Nanobody replacements against an archaeal HicB family antitoxin

The target, a type II toxin-antitoxin system HicB family antitoxin from Archaea: MVRCIYAYTVEKLYDNYIVYFPDVNGCEAIIPSKFDILGVASTILGDHLSYLLKSNTQIPNPKYKPRPKTLDNIVDITFD

The starting nanobody (VHH): EVQLVESGGGLVQAGGSLRLSCVASGITISNKYMAWYRQPPGNERDWVATIYKDETYDADSVKGRFTVSRDNAKNTLYLQMNSLEPEDTATYYCWDGGRQIWGQGTLVTVSS

Predicted complex (target, then binder):
């Protein structure tokens, strides 16, 4: 039904990555470097957006674009 | 409203065991990305262990000693801590990754 694409940024801190969604206030995680960062980020974002919808909170507009030659990436979420 | 409440912390001698509980209310945690973190006195909050669906992942510092599990019927996340060391002394927090919700924490003190 609705397709949303949000970028996340990655900062390395020792053996962990700090993942942050610039367009989704308060949506961030510390993800150990052994994990599939994209998979975990996708799960966290999907659950967060579903929680916002359930709470009748407005879904934020994506504006941020991943920077080239960084660990920035996107999450593609489709809702019904 | 949505809450995560940790319990089971306390004082334990090195080599001992504790089982922490995190009871969720207002949300269902089955199959969700949930984690335990800990904050040693005067230090940053560190990742301890994660559960997602049926898979668990542990930090190297606790590998083989701590086991995270979930009881869907009780909507409760557990952390079984064995072979405790003084370095495990910290406030332990339950975390729901999707909703970005933290519990209040439970203090674990391991004496030598």
């Amino acid at each position: 039904m609705v397709r949303c694409i949000y970028a996340y940024t990655v900062e390395k801190l020792y053996d962990n990555y700090i993942v942050y969604f610039p367009d989704v206030n308060g949506c961030e995680a510390i993800i150990p470097s052994k994990f599939d960062i994209l998979g975990v980020a996708s799960t966290i974002l999907g659950d967060h957006l579903s929680y916002l919808l359930k709470s009748n909170t407005q879904i934020p507009n994506p504006k941020y674009k991943p920077r080239p030659k960084t660990l920035d990436n996107i999450v593609d979420i489709t809702f019904d | 409203e949505v809450q995560l409440v940790e319990s089971g912390g306390g004082l334990v001698q090195a080599g001992g065991s504790l089982r922490l509980s995190c009871v969720a209310s207002g949300i269902t945690i089955s199959n969700k990305y949930m984690a335990w973190y800990r904050q040693p006195p005067g230090n940053e909050r560190d990742w301890v262990a994660t559960i997602y669906k049926d898979e668990t992942y542990d930090a190297d510092s606790v590998k083989g000693r701590f086991t995270v599990s979930r009881d869907n019927a009780k909507n409760t996340l557990y952390l079984q801590m064995n072979s405790l060391e003084p370095e495990d002394t910290a406030t332990y927090y339950c975390w729901d990754g999707g909703r970005q919700i933290w519990g209040q924490g439970t203090l674990v003190t391991v004496s030598s």

The site combined a helix running through target G39, V40, T43, I44, D47, H48, Y51 and K54, a strand from E28 to P32, and loop residues including G26, F35 and D36. At the start, binder Y33, T50 and Y52 lay against the region of target F35, V40 and T43, while binder K32 paired with target D47. CDR3 reached from the strand to target H48 and Y51.

Numbering is sequential along each chain, not an antibody scheme. All structures and outcomes here came from computer prediction, and none was measured in an assay. Each round was built on and compared with the best design so far, called the reference.

Round 1 made the CDR2 replacement Y52W, and predicted affinity increased greatly. The tyrosine had packed against target T43 and hydrogen bonded to it. Tryptophan kept both interactions and also covered target F35, G39 and V40, while binder R99 gained a salt bridge with target D47. A glycine leaves an open spot on a helix surface, and the larger ring probably filled this one while burying its hydrophobic neighbours. This design became the reference.

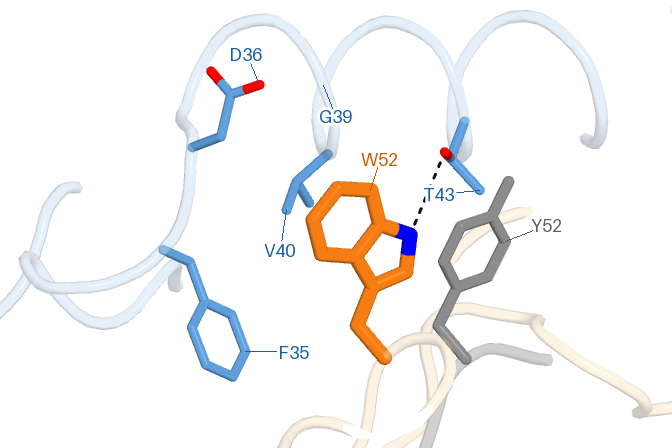
Y52W beside target F35, G39, V40 and T43, with the old side chain gray, the new one orange and target residues blue. These views use one predicted model apiece and draw its polar contacts as dashes; a bond that most other predictions lack is treated as absent in the text.

Round 2 tried G97A in CDR3, with a strongly negative predicted effect. Glycine had only grazed target I44, and alanine packed against it, but binder Q100 lost its packing on target C27 and H48. The methyl group may have shifted the loop in this design, costing more than the new contact returned. G97 stayed.

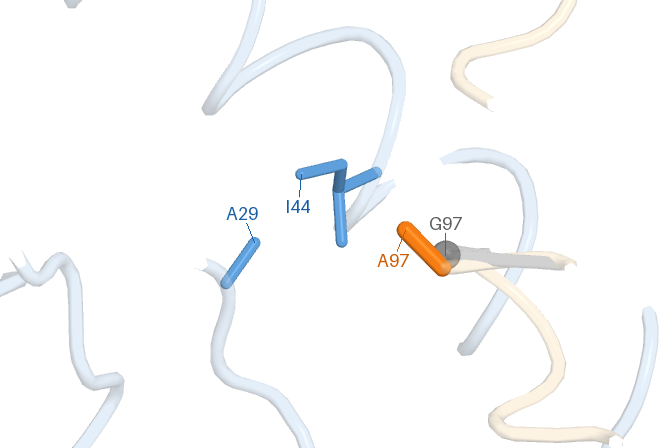
G97A with target A29 and I44.

In round 3, E55Q in CDR2 improved predicted binding. Both residues packed on target F35, so the main difference was the loss of a negative charge. A neutral amide is plausibly easier to place against an aromatic ring, particularly with the acidic target D36 next in the chain. Binder T50 gained contact with target P32, although CDR3 lost some of its hold on target C27 and H48. The reference now carried W52 and Q55.

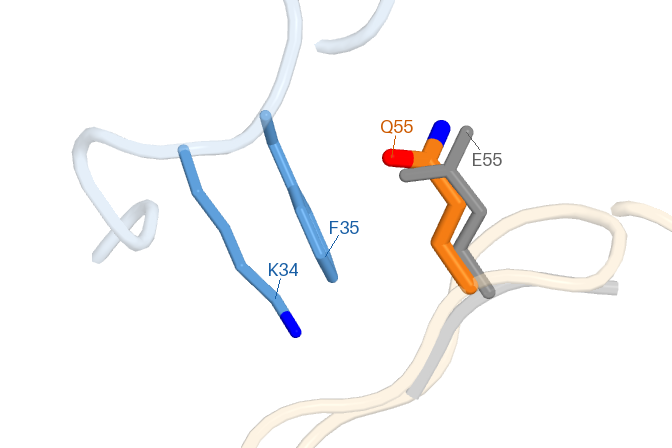
E55Q with target K34 and F35.

Round 4 combined T50Y and Q55T in CDR2 with G98S in CDR3, and predicted affinity fell sharply. Y50 and T55 touched the same target residues as their predecessors. S98 packed on target I44 and D47 and hydrogen bonded to D47, in place of the glycine's backbone bond to target H48. Binder W47 also came away from target N16 and P32, and W95 from target A29. The interface seems to have shifted, but no single replacement could be blamed, and none was kept.

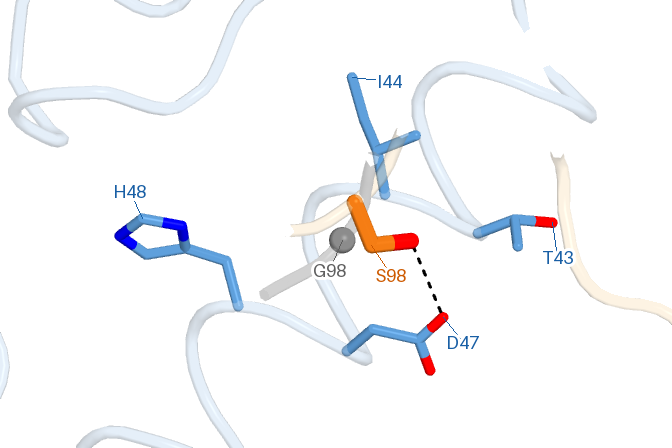
G98S with target T43, I44, D47 and H48.

Round 5 tested D58S at the end of CDR2. Predicted binding was reduced. Neither residue made a lasting contact with the target, and binder G98 even regained a backbone-to-backbone hydrogen bond with target H48, so the contacts did not explain the loss. The aspartate was retained.

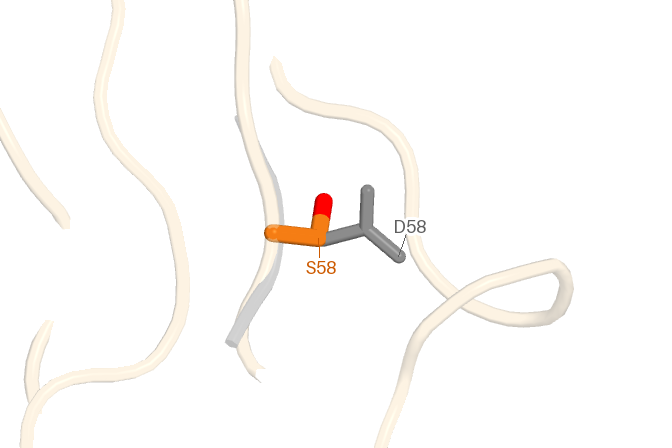
D58S, with no target residue near enough to draw.

For Y57D, the CDR2 replacement in round 6, predicted binding was essentially unchanged. Aspartate kept the tyrosine's packing on target P32, K34 and F35 and added a salt bridge with K34. Contacts elsewhere were both gained and lost. The charge pair may only have made up for the missing ring, and the reference kept Y57.

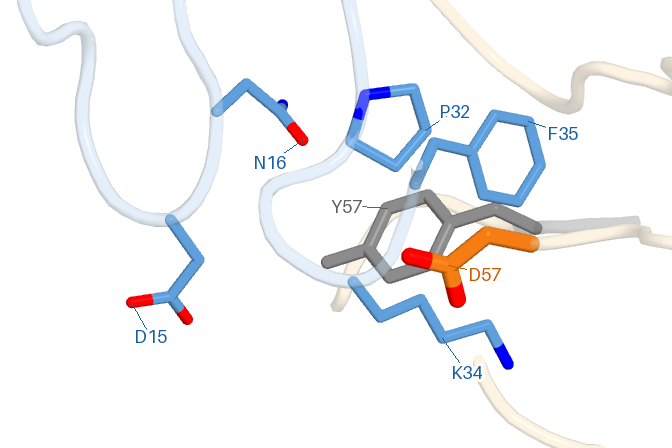
Y57D with target P32, K34 and F35.

Round 7 brought together Y57L in CDR2 and R99S and I101V in CDR3, and the predicted effect was strongly negative. Leucine preserved the contacts at position 57. Serine still touched target Y51 but lacked the arginine's contact with target D47, and the shorter valine no longer reached Y51. The salt bridge from binder K32 to target D47 disappeared too. A weaker grip on this part of the helix was a likely cause, though the replacements were not separated. All were dropped.

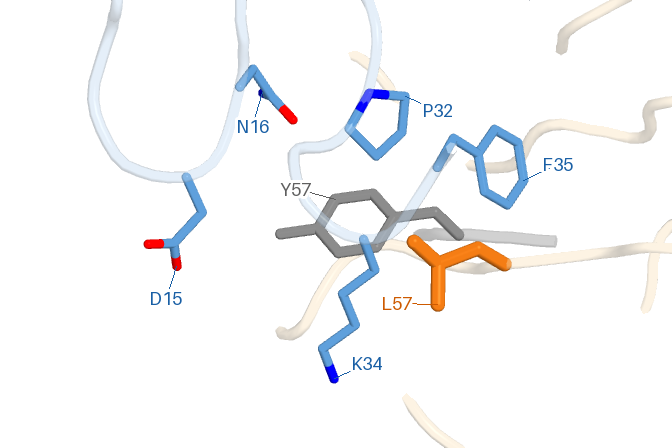
Y57L with target P32, K34 and F35.

Round 8 put G98Y into CDR3, and predicted affinity decreased steeply. The glycine had sat close enough to the helix for its backbone to hydrogen bond with target H48. With tyrosine there, the model could not place the nanobody reliably, so there were no new contacts to interpret. Probably the ring had no room at such a close approach. G98 remained.

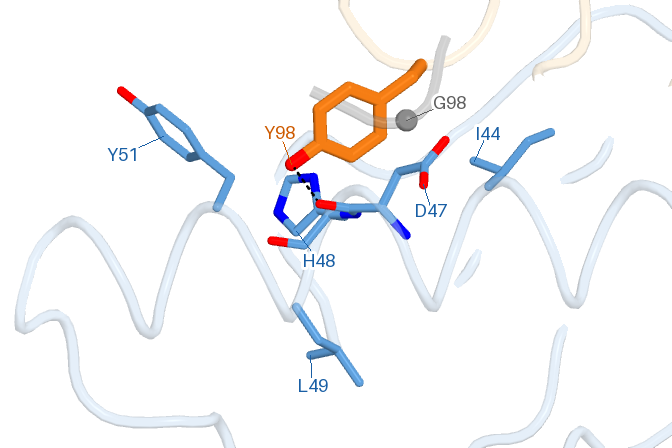
G98Y with target I44, D47, H48 and Y51.

Round 9 made Y33D in CDR1 along with Q55E and Y57L in CDR2. Predicted binding was greatly reduced, and no dependable arrangement of the complex emerged. In the reference, Y33 packed among target A29, I31, F35, V40 and I44 and hydrogen bonded to the backbone of target I30. A short, charged aspartate would be a poor match for that hydrophobic patch. However, Q55E also undid an earlier gain, so the loss could not be assigned to Y33D alone. The set was discarded.

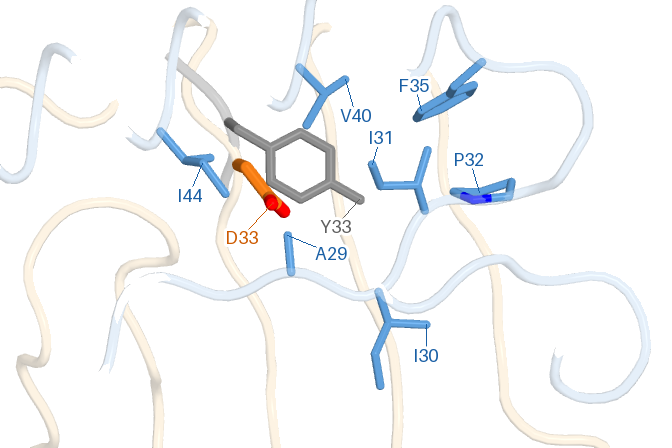
Y33D with target A29, I30, I31, F35, V40 and I44.

With Y57E in round 10, predicted affinity stayed about level. Glutamate packed on target P32 and F35 but lost contact with K34, as did the backbone of binder T56, while CDR3 recovered contacts with target C27 and H48. Together with Y57D, this suggested that position 57 needed neither a ring nor a salt bridge. The reference did not change.

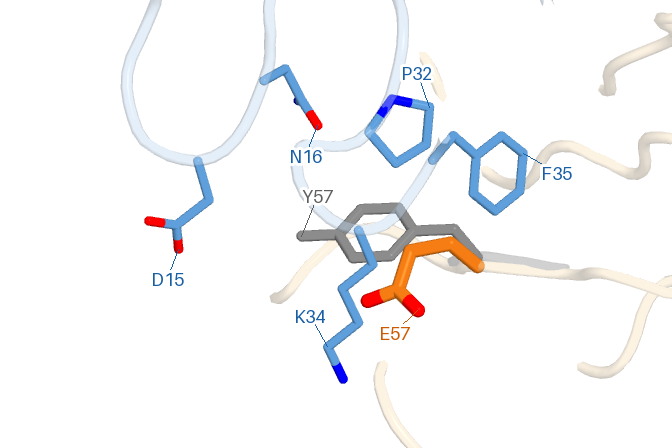
Y57E with target P32, K34 and F35.

Round 11 tried N31S in CDR1, and the predicted effect was neutral. Asparagine and serine both only brushed target T43. Exchanging small polar residues at the rim presumably left little to gain or lose, and N31 stayed.

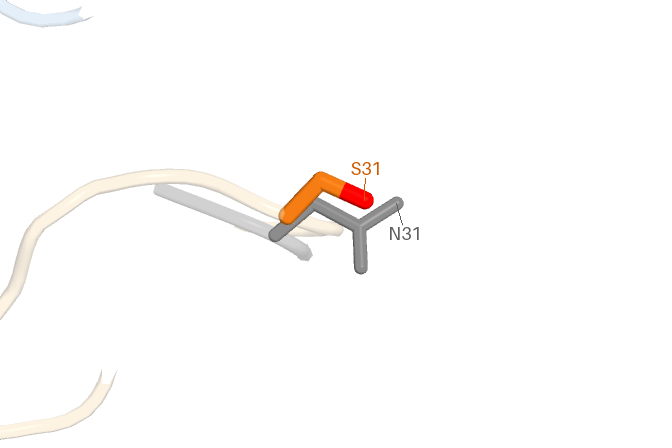
N31S, shown without target residues because none lies close enough.

Round 12 joined Y57D and D58S with Q100K in CDR3, and predicted affinity decreased markedly. D57 kept its packing but formed no salt bridge this time, and S58 remained out of contact. Q100 had hydrogen bonded to the backbones of target G26 and E28. Lysine packed along that stretch but kept only the bond to E28. Since Y57D alone had been neutral and D58S alone less damaging, the extra loss pointed to Q100K or to the combination. An amide, which can both donate and accept hydrogen bonds, may suit exposed backbone better. None of these was adopted.

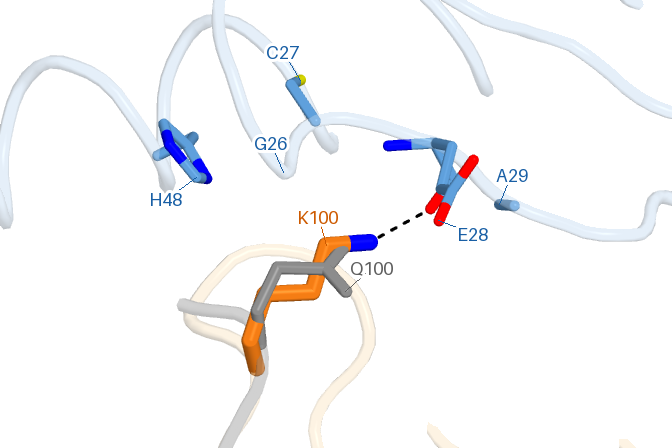
Q100K with target G26, C27, E28 and H48.

Round 13 made G26D and K32A in CDR1 and G97Y in CDR3, and the predicted effect was positive. Binder position 26, previously out of contact, made a backbone hydrogen bond to target K54, and binder V2 packed on that lysine too. A32 gave up the salt bridge with target D47, and binder D96 now lay near D47, a pairing of like charges. Y97 packed on target A29, whereas the glycine had grazed I44. Binder W47 and T50 lost contact with target P32.

The new contacts may have outweighed those losses, but no replacement could take the credit alone. Position 97 evidently could hold a large residue in this setting despite the G97A result, perhaps because the ring lay toward the strand. All three replacements entered the reference.

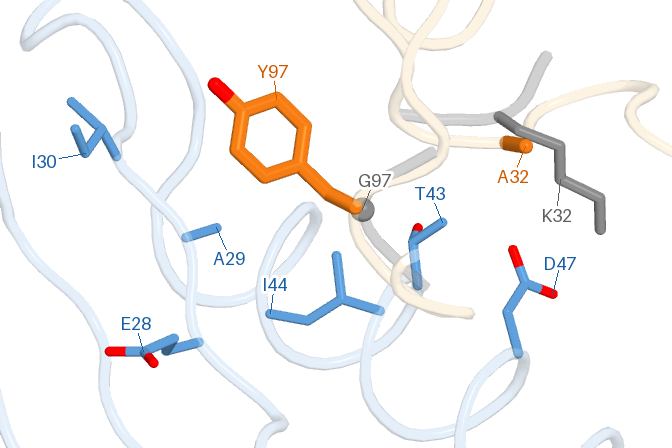
K32A and G97Y with target A29, T43, I44 and D47.

Round 14 tested Y33R in CDR1 with R99S and Q100R in CDR3. Predicted binding was much reduced, and the model settled on no trustworthy complex. The replacements removed the ring from the hydrophobic patch, the arginine paired with target D47, and the amide bonded to the backbone of target G26. Any of these could have mattered, and the reference stood.

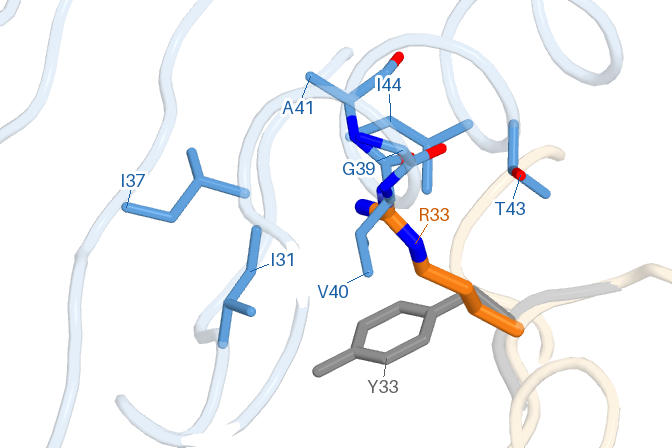
An overlay showing Y33R with target I31, V40, T43 and I44.

In round 15, A32E in CDR1 with Y97F and G98E in CDR3 caused a large decrease in predicted affinity. The nanobody was modelled in a different position, with F97 on target K63, Y64 and K65 instead of A29, and neither glutamate in steady contact. At the original site both acids would have been near target D47, and E98 would have occupied the glycine's close approach to H48. Repulsion and crowding were therefore plausible, though not separable from Y97F. The set was not carried forward.

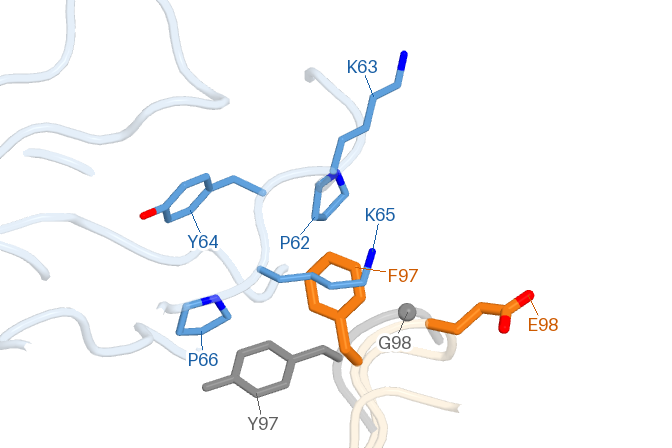
An overlay showing Y97F and G98E with target K63, Y64 and K65.

Round 16 made R99Q in CDR3, and the predicted effect was strongly negative. Glutamine still packed on target Y51 and hydrogen bonded to the backbone of target D47, but the salt bridge was gone. Binder V2 also lost contact with target K54, and I101 with target Y51. With K32 already replaced, R99 had been the remaining positive partner for D47, and it may also have offset binder D96. The arginine was kept.

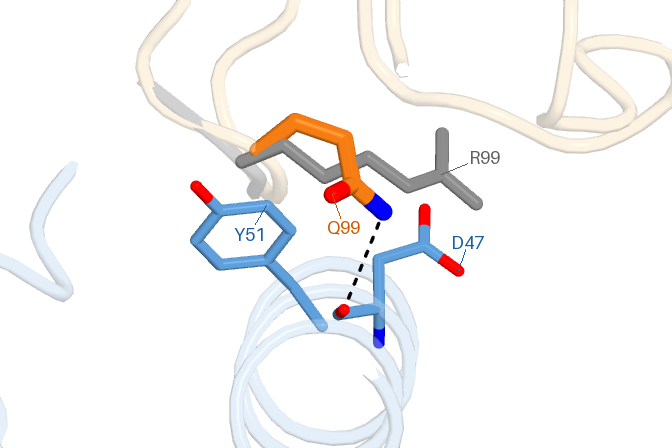
R99Q with target D47 and Y51.

The best design overall was that of round 13, carrying G26D, K32A, Y52W, E55Q and G97Y. Its interface was confidently modelled, and its predicted binding was greatly improved over the start.

Its sequence: EVQLVESGGGLVQAGGSLRLSCVASDITISNAYMAWYRQPPGNERDWVATIWKDQTYDADSVKGRFTVSRDNAKNTLYLQMNSLEPEDTATYYCWDYGRQIWGQGTLVTVSS

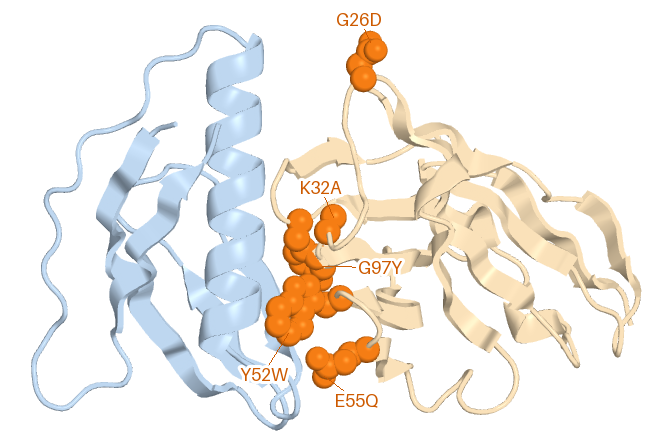
The final complex, with the target pale blue, the binder pale orange and side chains that differ from the start as orange spheres.

For this target, the predictions favored aromatic cover of the hydrophobic surface around target F35, V40 and I44. That meant tryptophan at binder 52, with neutral glutamine rather than glutamate beside it at 55. Tyrosine at 33 also looked central, although it was only replaced in combinations. Further along the helix, they favored glycine at binder 98 against target H48 and arginine at 99 to pair with target D47 and lie on Y51. With less certainty, they supported Q100 against the target backbone, I101 on target Y51, and D26, A32 and Y97 as a set.

Binder 57 tolerated acids and 31 tolerated serine, with no predicted gain. The changes to avoid were bulk at 98, loss of the positive charge at 99, G97A and D58S, and probably charges at 33 or further acids near target D47.